Mutations in an antibody Fv against a universal stress protein from Actinokineospora

Target sequence: MKDGLAVIVVGVDGSQASLNAFAWSAGMARRENARLVLVYVEPLANPAYWTGVGVAGAREAAVAYVDELHLDGTRYLDPIGVPWEVVHISGDPARGIEAAAEQVGADCIVVGRSRHGRVTRNLISDAARPVVVVP

Starting Fv, numbered sequentially along each chain: VH: EVQLVQSGAEVKKPGESLKISCKGSGYLFRYRNIGWVRQMPGKGLEWMGIIEVRNSKTRYSPSFQGQVTISADKSISTAYLQWSSLKASDTAMYYCARAQSIGWIFEFWGQGTLVTVSS VL: DIVMTQSPDSLAVSLGERATINCKSSQSYLNNNNIKNNPAWYQQKPGQPPKLLIYWASFRASGVPDRFSGSGSGTDFTLTISSLQAEDVAVYYCQQSNRDSVTFGQGTKVEIK

A model of the two together, with the target as the first chain:
């Protein structure tokens, strides 16, 4: 019987909670010799998508954030020997994180506790795998 | 905006060498993967290979292993496809495309480079 | 070595009618690196590069109209155009990929009847 973690998905959105989740999951990935998959779900329901200028600006910010995630992986994960990838998709955060986890065969999902709890609650209610919530 | 701009059409003779280019802009080129796809006249799409630009690691389709070289120059955000000795059967349209990080799915495509190899 | 087979090879559909394209992979897929093999769908109009329509079997790429949808699982996958428009005349390709390789289907030409 094989046990332990081989693939860990972490949901990131630039918030402090998601940074805490990233740090926690990086440590776990190192200890478990696991691969870390960083998932950013770009929201489509952002009111900025109603204006042409707002849509372009929001897309540029999302591209810039994804670039920043790649720099973070190089800066923080490469030195500790953790293999990593960045996934950028659009849609509902909980649905997107779960879909990415299914695609990569994740053993668990790690997220930061959101202020409103909506993403965390939705992930747990439909959970197909363990979910770790980092305060 | 993400763009991939390829070098212009080429007319060559069998036995000549060729290096075509694909320049990426609007994103951090170093951190994204570039694939190459061949389309022979009137035919479908054929994956040739891919380069993981960050670590310069390449993968080739078995059909193209040893037939072409894929490379990249991070300093000028450019990927390359090259032949040491062209054959008439290399006449085709060649596309570069930027892949997603998981499951090599090509979300952005260059305009294509037409290569014609004839006596 | 995954082979992707599309059916039909060509399809003629009246404007506003439904077009259905099938894609079958040679094997139901899970790779050793924990990446599930779900198809993508591409549209290619004459003289143009391919354009991504659908990824992970059912996710629409950014800017793709709602009339395009993907479905299926295992070895059998479908692209559906719910109401064919004149601009949808193109060749459509399915594709599978993993960390080792990429394979395209042979293509399906969609025309107006």
């Amino acid at each position: 019987m094989k046990d332990g973690l081989a693939v860990i998905v972490v949901g990131v959105d630039g918030s402090q909670a998601s940074l805490n989740a990233f740090a926690w999951s990086a440590g776990m990935a190192r200890r478990e010799n696991a691969r870390l998959v960083l998932v950013y779900v770009e929201p489509l329901a952002n009111p900025a998508y109603w204006t042409g200028v707002g849509v372009a600006g929001a897309r540029e910010a999302a591209v810039a954030y994804v670039d920043e995630l790649h720099l973070d992986g190089t800066r923080y994960l490469d030195p500790i020997g953790v293999p990593w990838e960045v996934v950028h998709i659009s849609g509902d955060p909980a649905r997107g994180i779960e879909a990415a986890a299914e695609q990569v065969g994740a053993d668990c999902i790690v997220v930061g506790r959101s202020r409103h709890g909506r993403v965390t609650r939705n992930l747990i209610s439909d959970a197909a795998r363990p979910v770790v919530v980092v305060p | 905006e993400v763009q991939l701009v390829q070098s212009g059409a080429e007319v060559k003779k069998p036995g000549e060498s060729l290096k075509i280019s694909c320049k990426g802009s609007g994103y951090l080129f170093r951190y994204r993967n570039i694939g190459w796809v061949r389309q022979m006249p009137g035919k479908g799409l054929e994956w040739m290979g891919i380069i993981e630009v960050r670590n310069s690691k390449t993968r080739y389709s078995p059909s193209f292993q040893g037939q072409v070289t894929i490379s990249a120059d991070k300093s000028i955000s450019t990927a390359y496809l090259q032949w040491s000795s062209l054959k008439a059967s290399d006449t085709a349209m060649y596309y570069c495309a930027r892949a997603q990080s998981i499951g090599w799915i090509f979300e952005f495509w260059g305009q294509g480079t037409l290569v014609t190899v004839s006596s | 070595d995954i082979v992707m087979t599309q059916s039909p090879d060509s399809l003629a559909v009246s404007l506003g009618e439904r077009a259905t394209i099938n894609c079958k992979s040679s094997q139901s897929y899970l790779n050793n690196n924990n990446i599930k093999n779900n198809p993508a769908w591409y549209q290619q109009k004459p003289g143009q590069p391919p354009k991504l329509l659908i990824y992970w079997a059912s996710f629409r790429a950014s800017g793709v109209p709602d009339r395009f949808s993907g479905s299926g699982s295992g070895t059998d996958f479908t692209l559906t155009i719910s109401s064919l428009q004149a601009e949808d005349v193109a060749v459509y390709y399915c594709q599978q990929s993993n960390r080792d390789s990429v394979t395209f289907g042979q293509g399906t030409k969609v025309e107006i009847k």

None of these binders has been made or assayed, and all structures and binding effects are computed predictions.

1. The first mutant combines heavy R54M, light F59Q and light R99Q. In the starting design, heavy Arg54 of CDR-H2 forms a salt bridge with target Asp78 and rests against Trp84. Light Phe59 of CDR-L2 lies on target Arg95 and Ala99, while light Arg99 of CDR-L3 has no steady partner. The predicted effect is strongly unfavorable for binding relative to the baseline, the best design so far, which remains the starting Fv. No reliable bound structure emerges. Removing an ion pair and making an aromatic contact polar could both be costly, but their effects cannot be separated here.

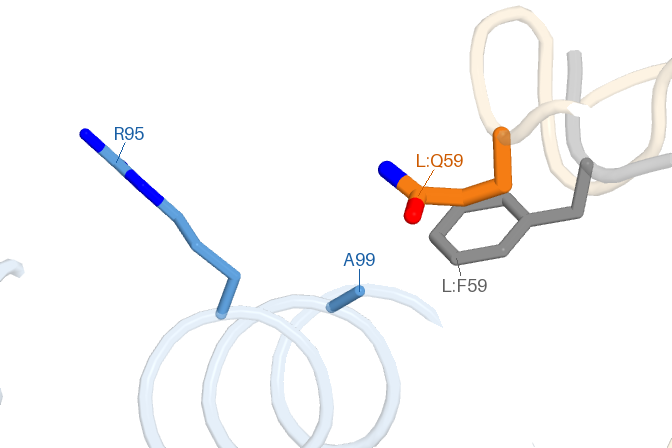
Light F59Q beside target Arg95 and Ala99, with the old side chain in gray, the new one in orange and target residues in blue. Only one of the repeated predictions is pictured each time, with dashes for its possible hydrogen bonds; the text counts only contacts that most of the models share.

2. Heavy R54H, on its own, replaces the arginine that spans Asp78 on a target helix and Trp84 on a target strand. As long as R54H is included, the binder is expected to fall far short of the baseline, and the mutation is dropped. The complex cannot be modelled with confidence. Histidine offers a flat ring, but it is shorter than arginine and mostly uncharged at neutral pH, so it probably cannot maintain the salt bridge.

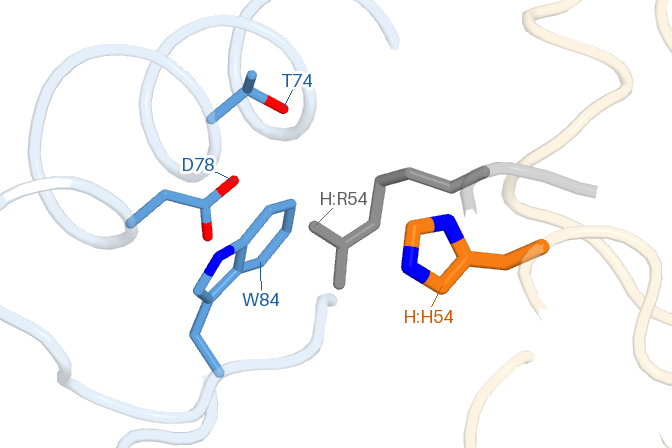
Heavy R54H with target Thr74, Asp78 and Trp84.

3. Heavy R54N puts a small amide in place of the same arginine, the partner of target Asp78 and Trp84. The predicted outcome is a loss of affinity, less severe than with histidine, and the baseline stands. Again the binding geometry is uncertain. Asparagine can donate hydrogen bonds, yet it has neither the charge nor the length of arginine. The two single substitutions suggest that this site needs a long, positively charged side chain.

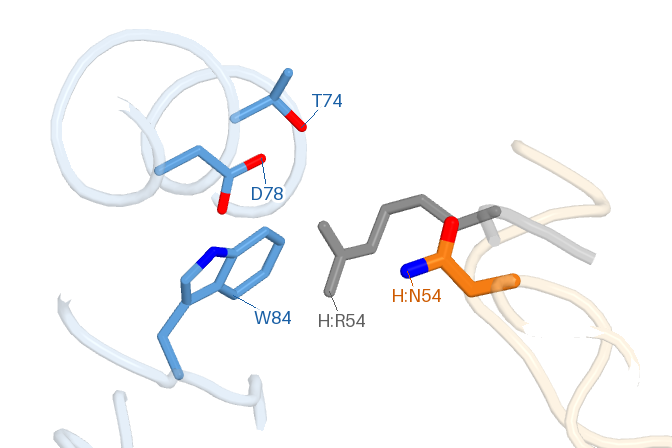
Heavy R54N with target Thr74, Asp78 and Trp84.

4. Heavy L28K changes a CDR-H1 leucine that lies against Asp67 and Leu71, one turn apart on a target helix. In the prediction, L28K seems to diminish affinity sharply, and it is not kept. The mutant settles into no dependable pose. Lysine might in principle pair with target Asp67, but a nearby opposite charge evidently does not guarantee a useful contact. The structural cause of the loss is unclear.

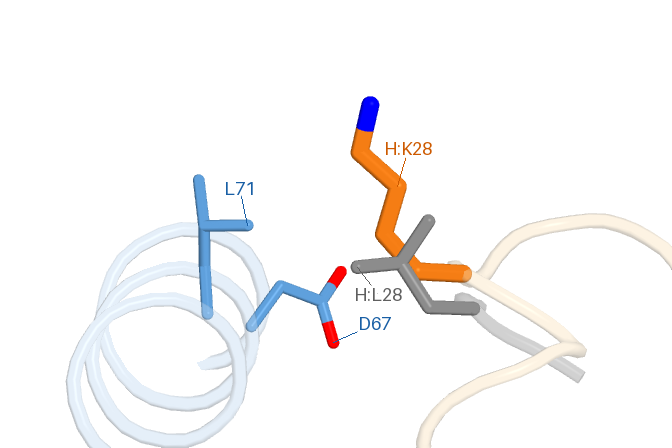
Heavy L28K with target Asp67 and Leu71.

5. Heavy L28E gives the opposite charge to the position that touches target Asp67 and Leu71. For the binder carrying L28E, the computed association is about on par with the baseline, which keeps its leucine. Heavy Glu28 stays against target Asp67 and makes a backbone hydrogen bond to it, while the contact with Leu71 disappears. The hydrogen bond may offset the lost packing. Simple electrostatics does not explain why an acid is tolerated beside aspartate when lysine is not.

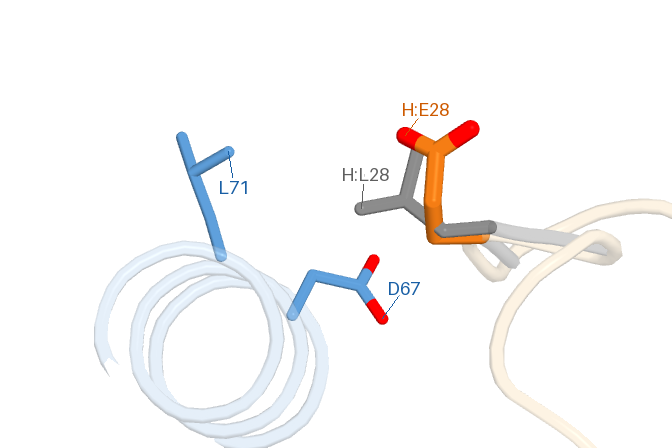
Heavy L28E with target Asp67 and Leu71.

6. Two CDR-H1 mutations come together, heavy L28I and heavy R32D. The leucine contacts target Asp67 and Leu71, and the arginine forms a salt bridge with Asp67 while leaning on His70. Compared with the baseline, the pair is predicted to reduce affinity greatly, and neither is retained. No convincing complex is obtained. An aspartate at heavy position 32 could repel target Asp67, but the simultaneous change in shape at position 28 may matter as much.

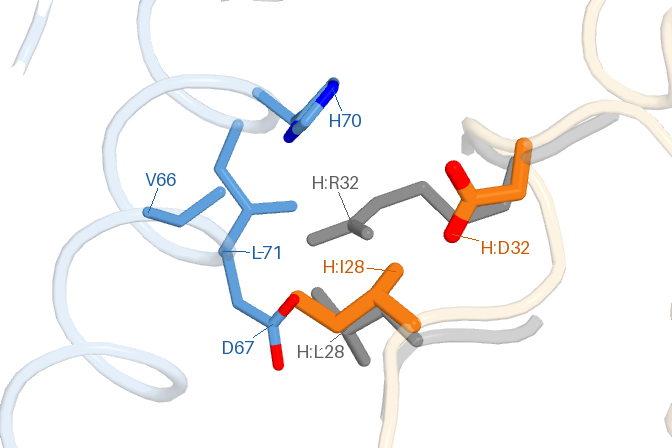
Heavy L28I and R32D, laid onto the baseline pose, with target Val66, Asp67, His70 and Leu71.

7. This mutant carries heavy R54I, heavy S101W and light K36Q. Heavy Arg54 engages target Asp78 and Trp84, heavy Ser101 of CDR-H3 hydrogen-bonds to the backbone of target Val86, and light Lys36 of CDR-L1 pairs with target Glu102. The computed effect is highly unfavorable for binding, so the baseline is unchanged. The Fv cannot be placed reliably on the target. Both salt-bridging charges are gone, and tryptophan may crowd the strand that serine approached. Given mutants 2 and 3, losing heavy Arg54 might suffice, which leaves the other two mutations unjudged.

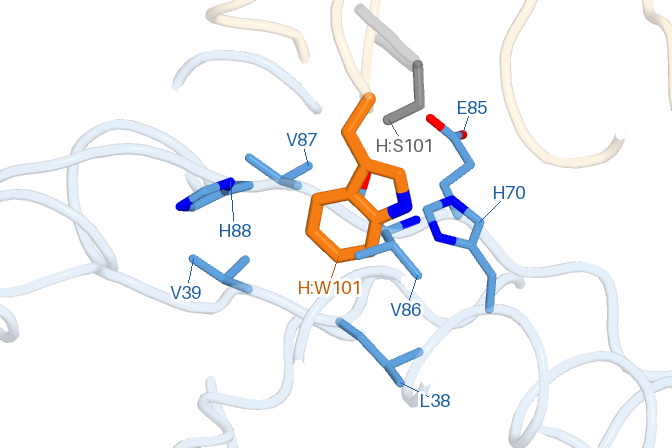
Heavy S101W, laid onto the baseline pose, with target residues including His70, Glu85, Val86 and Val87.

8. Heavy L28I now appears alone, exchanging the leucine on target Asp67 and Leu71 for its isomer. With L28I included, the binder is expected to underperform the baseline by a wide margin, and leucine stays. There is no trustworthy pose to inspect. Isoleucine branches next to the backbone and may disturb the loop or its fit to the helix, whereas leucine and the tolerated glutamate do not branch there. That idea does not account for lysine, but hydrophobicity alone is clearly a poor guide. The result also means that mutant 6 cannot be pinned on R32D.

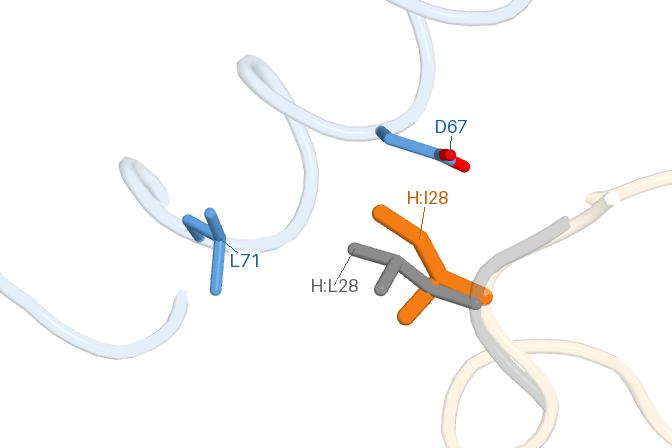
Heavy L28I, laid onto the baseline pose, with target Asp67 and Leu71.

9. Three mutations fall in the light chain: N33V, K36L and R99N. Light Asn33 of CDR-L1 only grazes target Arg35, light Lys36 forms the salt bridge with target Glu102, and light Arg99 makes no lasting contact. The predicted outcome is a large loss of affinity, and all three are discarded. The bound arrangement is again unresolved. Leucine cannot compensate the charge of target Glu102, which makes K36L a plausible cause, although it is not isolated.

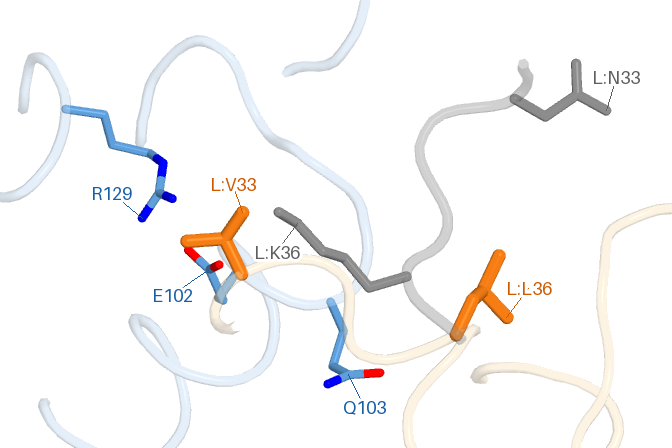
Light N33V and K36L, laid onto the baseline pose, with target Glu102, Gln103 and Arg129.

10. Heavy Y31F removes the hydroxyl from a CDR-H1 tyrosine that sits on target His70 and Leu71. By computation, Y31F seems to enhance affinity, and this mutant becomes the baseline. Heavy Phe31 keeps His70 and now touches target Trp84 instead of Leu71. Elsewhere, light Trp56 loses its contact with target Val87. The likely reason for the gain is that a fully nonpolar ring fits between the target's histidine and tryptophan without the cost of burying a hydroxyl.

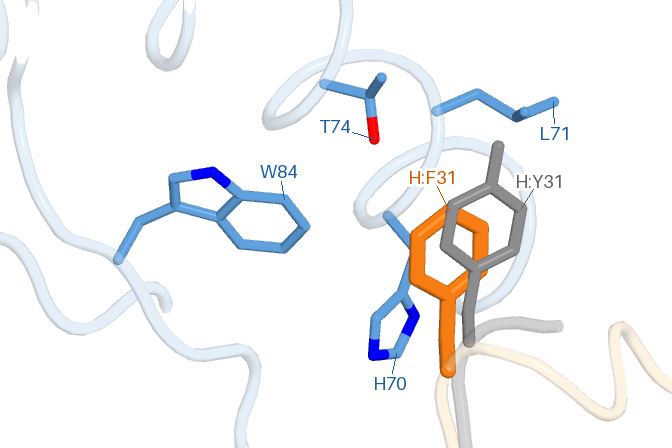
Heavy Y31F with target His70, Leu71, Thr74 and Trp84.

11. The next mutant adds heavy R32S, light P39V and light S62L. Heavy Arg32 has been pairing with target Asp67 and touching His70, light Pro39 of CDR-L1 has no steady contact, and light Ser62 of CDR-L2 meets target Arg59. For the binder carrying all three, association is predicted to be favored over the baseline, and the set is carried forward. Neither heavy Ser32 nor light Val39 holds a target contact, while light Leu62 remains on Arg59. Light Lys36 gains a backbone hydrogen bond to target Gln103. Light Asn31 and Tyr55 lose hydrogen bonds to the backbones of target Gln103 and Ser90, respectively, and light Phe59 leaves target Gly96. Leucine may cover the aliphatic part of target Arg59 better than serine does, but no single mutation can be credited. The salt bridge to Asp67 is dispensable in this combination.

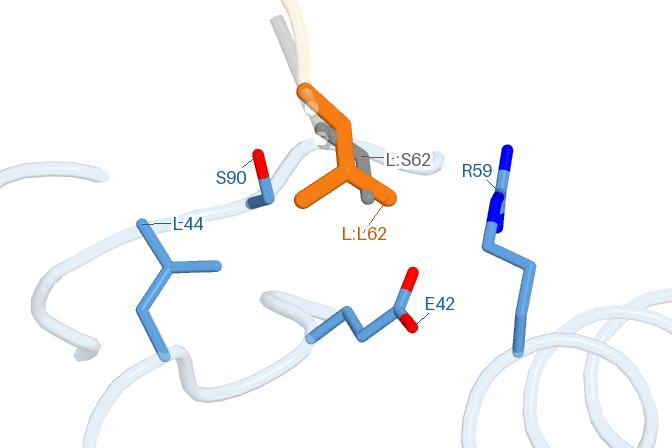
Light S62L with target Glu42, Leu44, Arg59 and Ser90.

12. Heavy E107D shortens a CDR-H3 acid that has no stable target partner, and light N37H replaces a CDR-L1 asparagine that just brushes target Gln103. Compared with the baseline, the two are predicted to enhance affinity, and they define the new baseline. Heavy Asp107 still makes no steady contact, and light His37 touches Gln103 only lightly. The contacts do not explain the gain, though an indirect effect on loop conformation is possible.

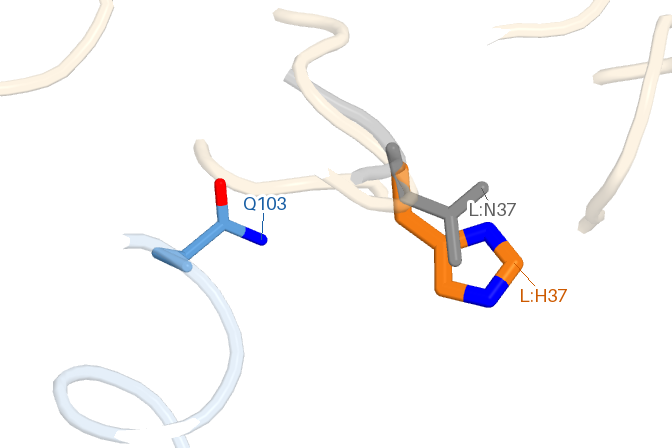
Light N37H with target Gln103.

13. Heavy F31L substitutes an aliphatic side chain for the ring that contacts target His70 and Trp84. The modelled effect is strongly unfavorable for binding, and phenylalanine is retained. Heavy Leu31 still reaches His70 but no longer meets Trp84. Together with mutant 10, this suggests that nonpolar character is not enough, and that the site rewards a flat ring broad enough to touch both target side chains.

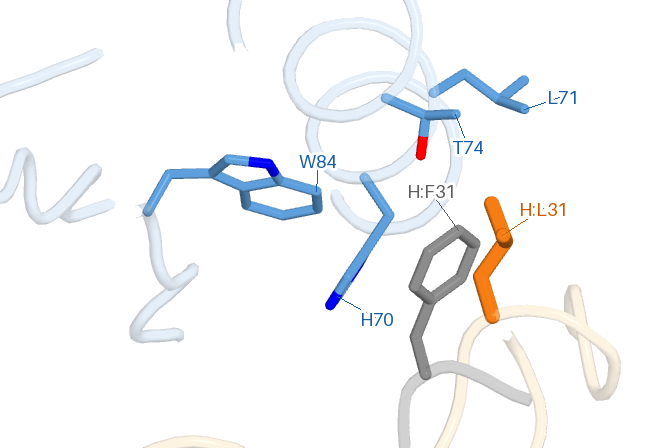
Heavy F31L with target His70, Leu71, Thr74 and Trp84.

14. Light N34R in CDR-L1 is paired with light S58Q in CDR-L2. The asparagine makes glancing contact with target Glu102, Gln103 and Gly105, and the serine with target Arg95. With both mutations included, the binder is expected to track the baseline closely, and they are not adopted. Light Arg34 lies against target Val7 and forms a salt bridge with target Asp107. It also hydrogen-bonds to the backbone of target Gly105, through its own backbone as well. Light Gln58 remains marginal to Arg95. The cost of desolvating and ordering a flexible arginine may cancel the new interactions, or S58Q may offset them.

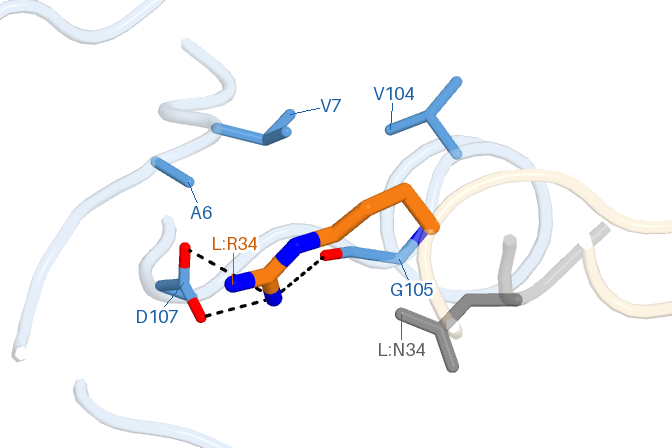
Light N34R, with the baseline binder laid onto the mutant's pose, beside target Val7, Val104, Gly105 and Asp107.

15. Heavy F31Y restores the original tyrosine, alongside light K36S and light F59S. Heavy Phe31 contacts target His70 and Trp84. Light Lys36 lies against target Glu102, pairs with its charge and makes a backbone hydrogen bond to Gln103, while light Phe59 covers target Arg95 and Ala99. The predicted outcome is a steep loss of affinity, and the baseline holds. No well-defined complex results. The reversion presumably gives up the gain of mutant 10, and the serines are too short to replace the salt bridge or the aromatic surface. Their separate shares are unknown.

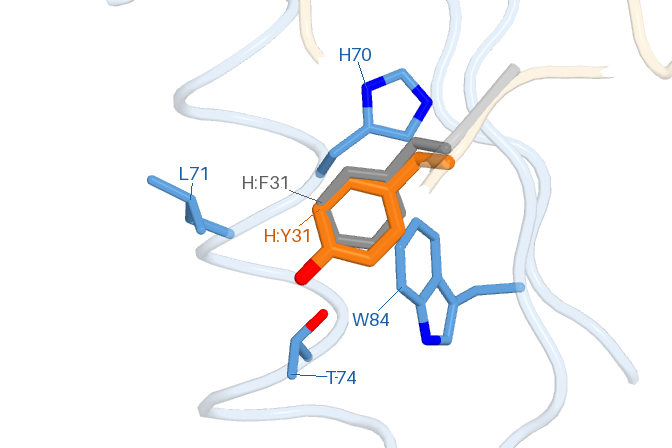
Heavy F31Y, laid onto the baseline pose, with target His70, Leu71, Thr74 and Trp84.

The best design overall is mutant 12, which carries heavy Y31F, R32S and E107D with light N37H, P39V and S62L. It is predicted to bind far better than the starting Fv, through a confidently modelled interface.

Final sequence: VH: EVQLVQSGAEVKKPGESLKISCKGSGYLFRFSNIGWVRQMPGKGLEWMGIIEVRNSKTRYSPSFQGQVTISADKSISTAYLQWSSLKASDTAMYYCARAQSIGWIFDFWGQGTLVTVSS VL: DIVMTQSPDSLAVSLGERATINCKSSQSYLNNNNIKHNVAWYQQKPGQPPKLLIYWASFRALGVPDRFSGSGSGTDFTLTISSLQAEDVAVYYCQQSNRDSVTFGQGTKVEIK

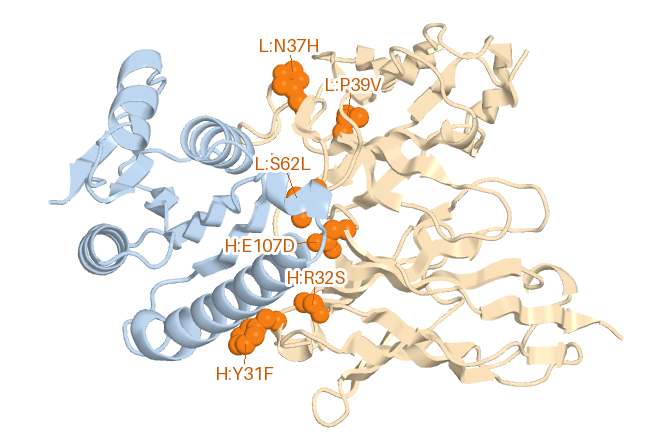
The whole final complex, with the target in pale blue, the binder in pale orange and the side chains that differ from the start as orange spheres.

The predictions favor a heavy chain that spans the target's Asp67 to Asp78 helix and the neighboring Trp84. The clearest preferences are phenylalanine at heavy 31, against target His70 and Trp84, and arginine at heavy 54, against Asp78 and Trp84. Heavy 28 suits leucine, on target Asp67 and Leu71, and tolerates glutamate.

The rest of the modelled interface is largely nonpolar packing. Heavy Ile102 meets target Val87 and Val104, and heavy Val2 meets Val63. Light Tyr55 rests on target Ile89, and light Trp56, back in touch with Val87, also covers Ile89, Ala99, Ala100 and Gln103. Light Phe59 lies on target Arg95 and Ala99, and light Leu62 on Leu44, Tyr49 and Arg59. Two light-chain charges complete it: Lys36 pairs with target Glu102, and Arg99 now pairs with target Glu85 despite the like charge of nearby Arg35. None of these positions is varied alone, so the case for keeping them is less direct.

The predictions disfavor short or uncharged replacements at heavy 54, leucine or tyrosine in place of heavy Phe31, and lysine or isoleucine at heavy 28. Every combination that removes light Lys36, Phe59 or Arg99 also fares badly. Salt bridges have to be judged site by site, since the one from heavy Arg32 is given up in an improved design and the one from light Arg34 comes with no predicted gain.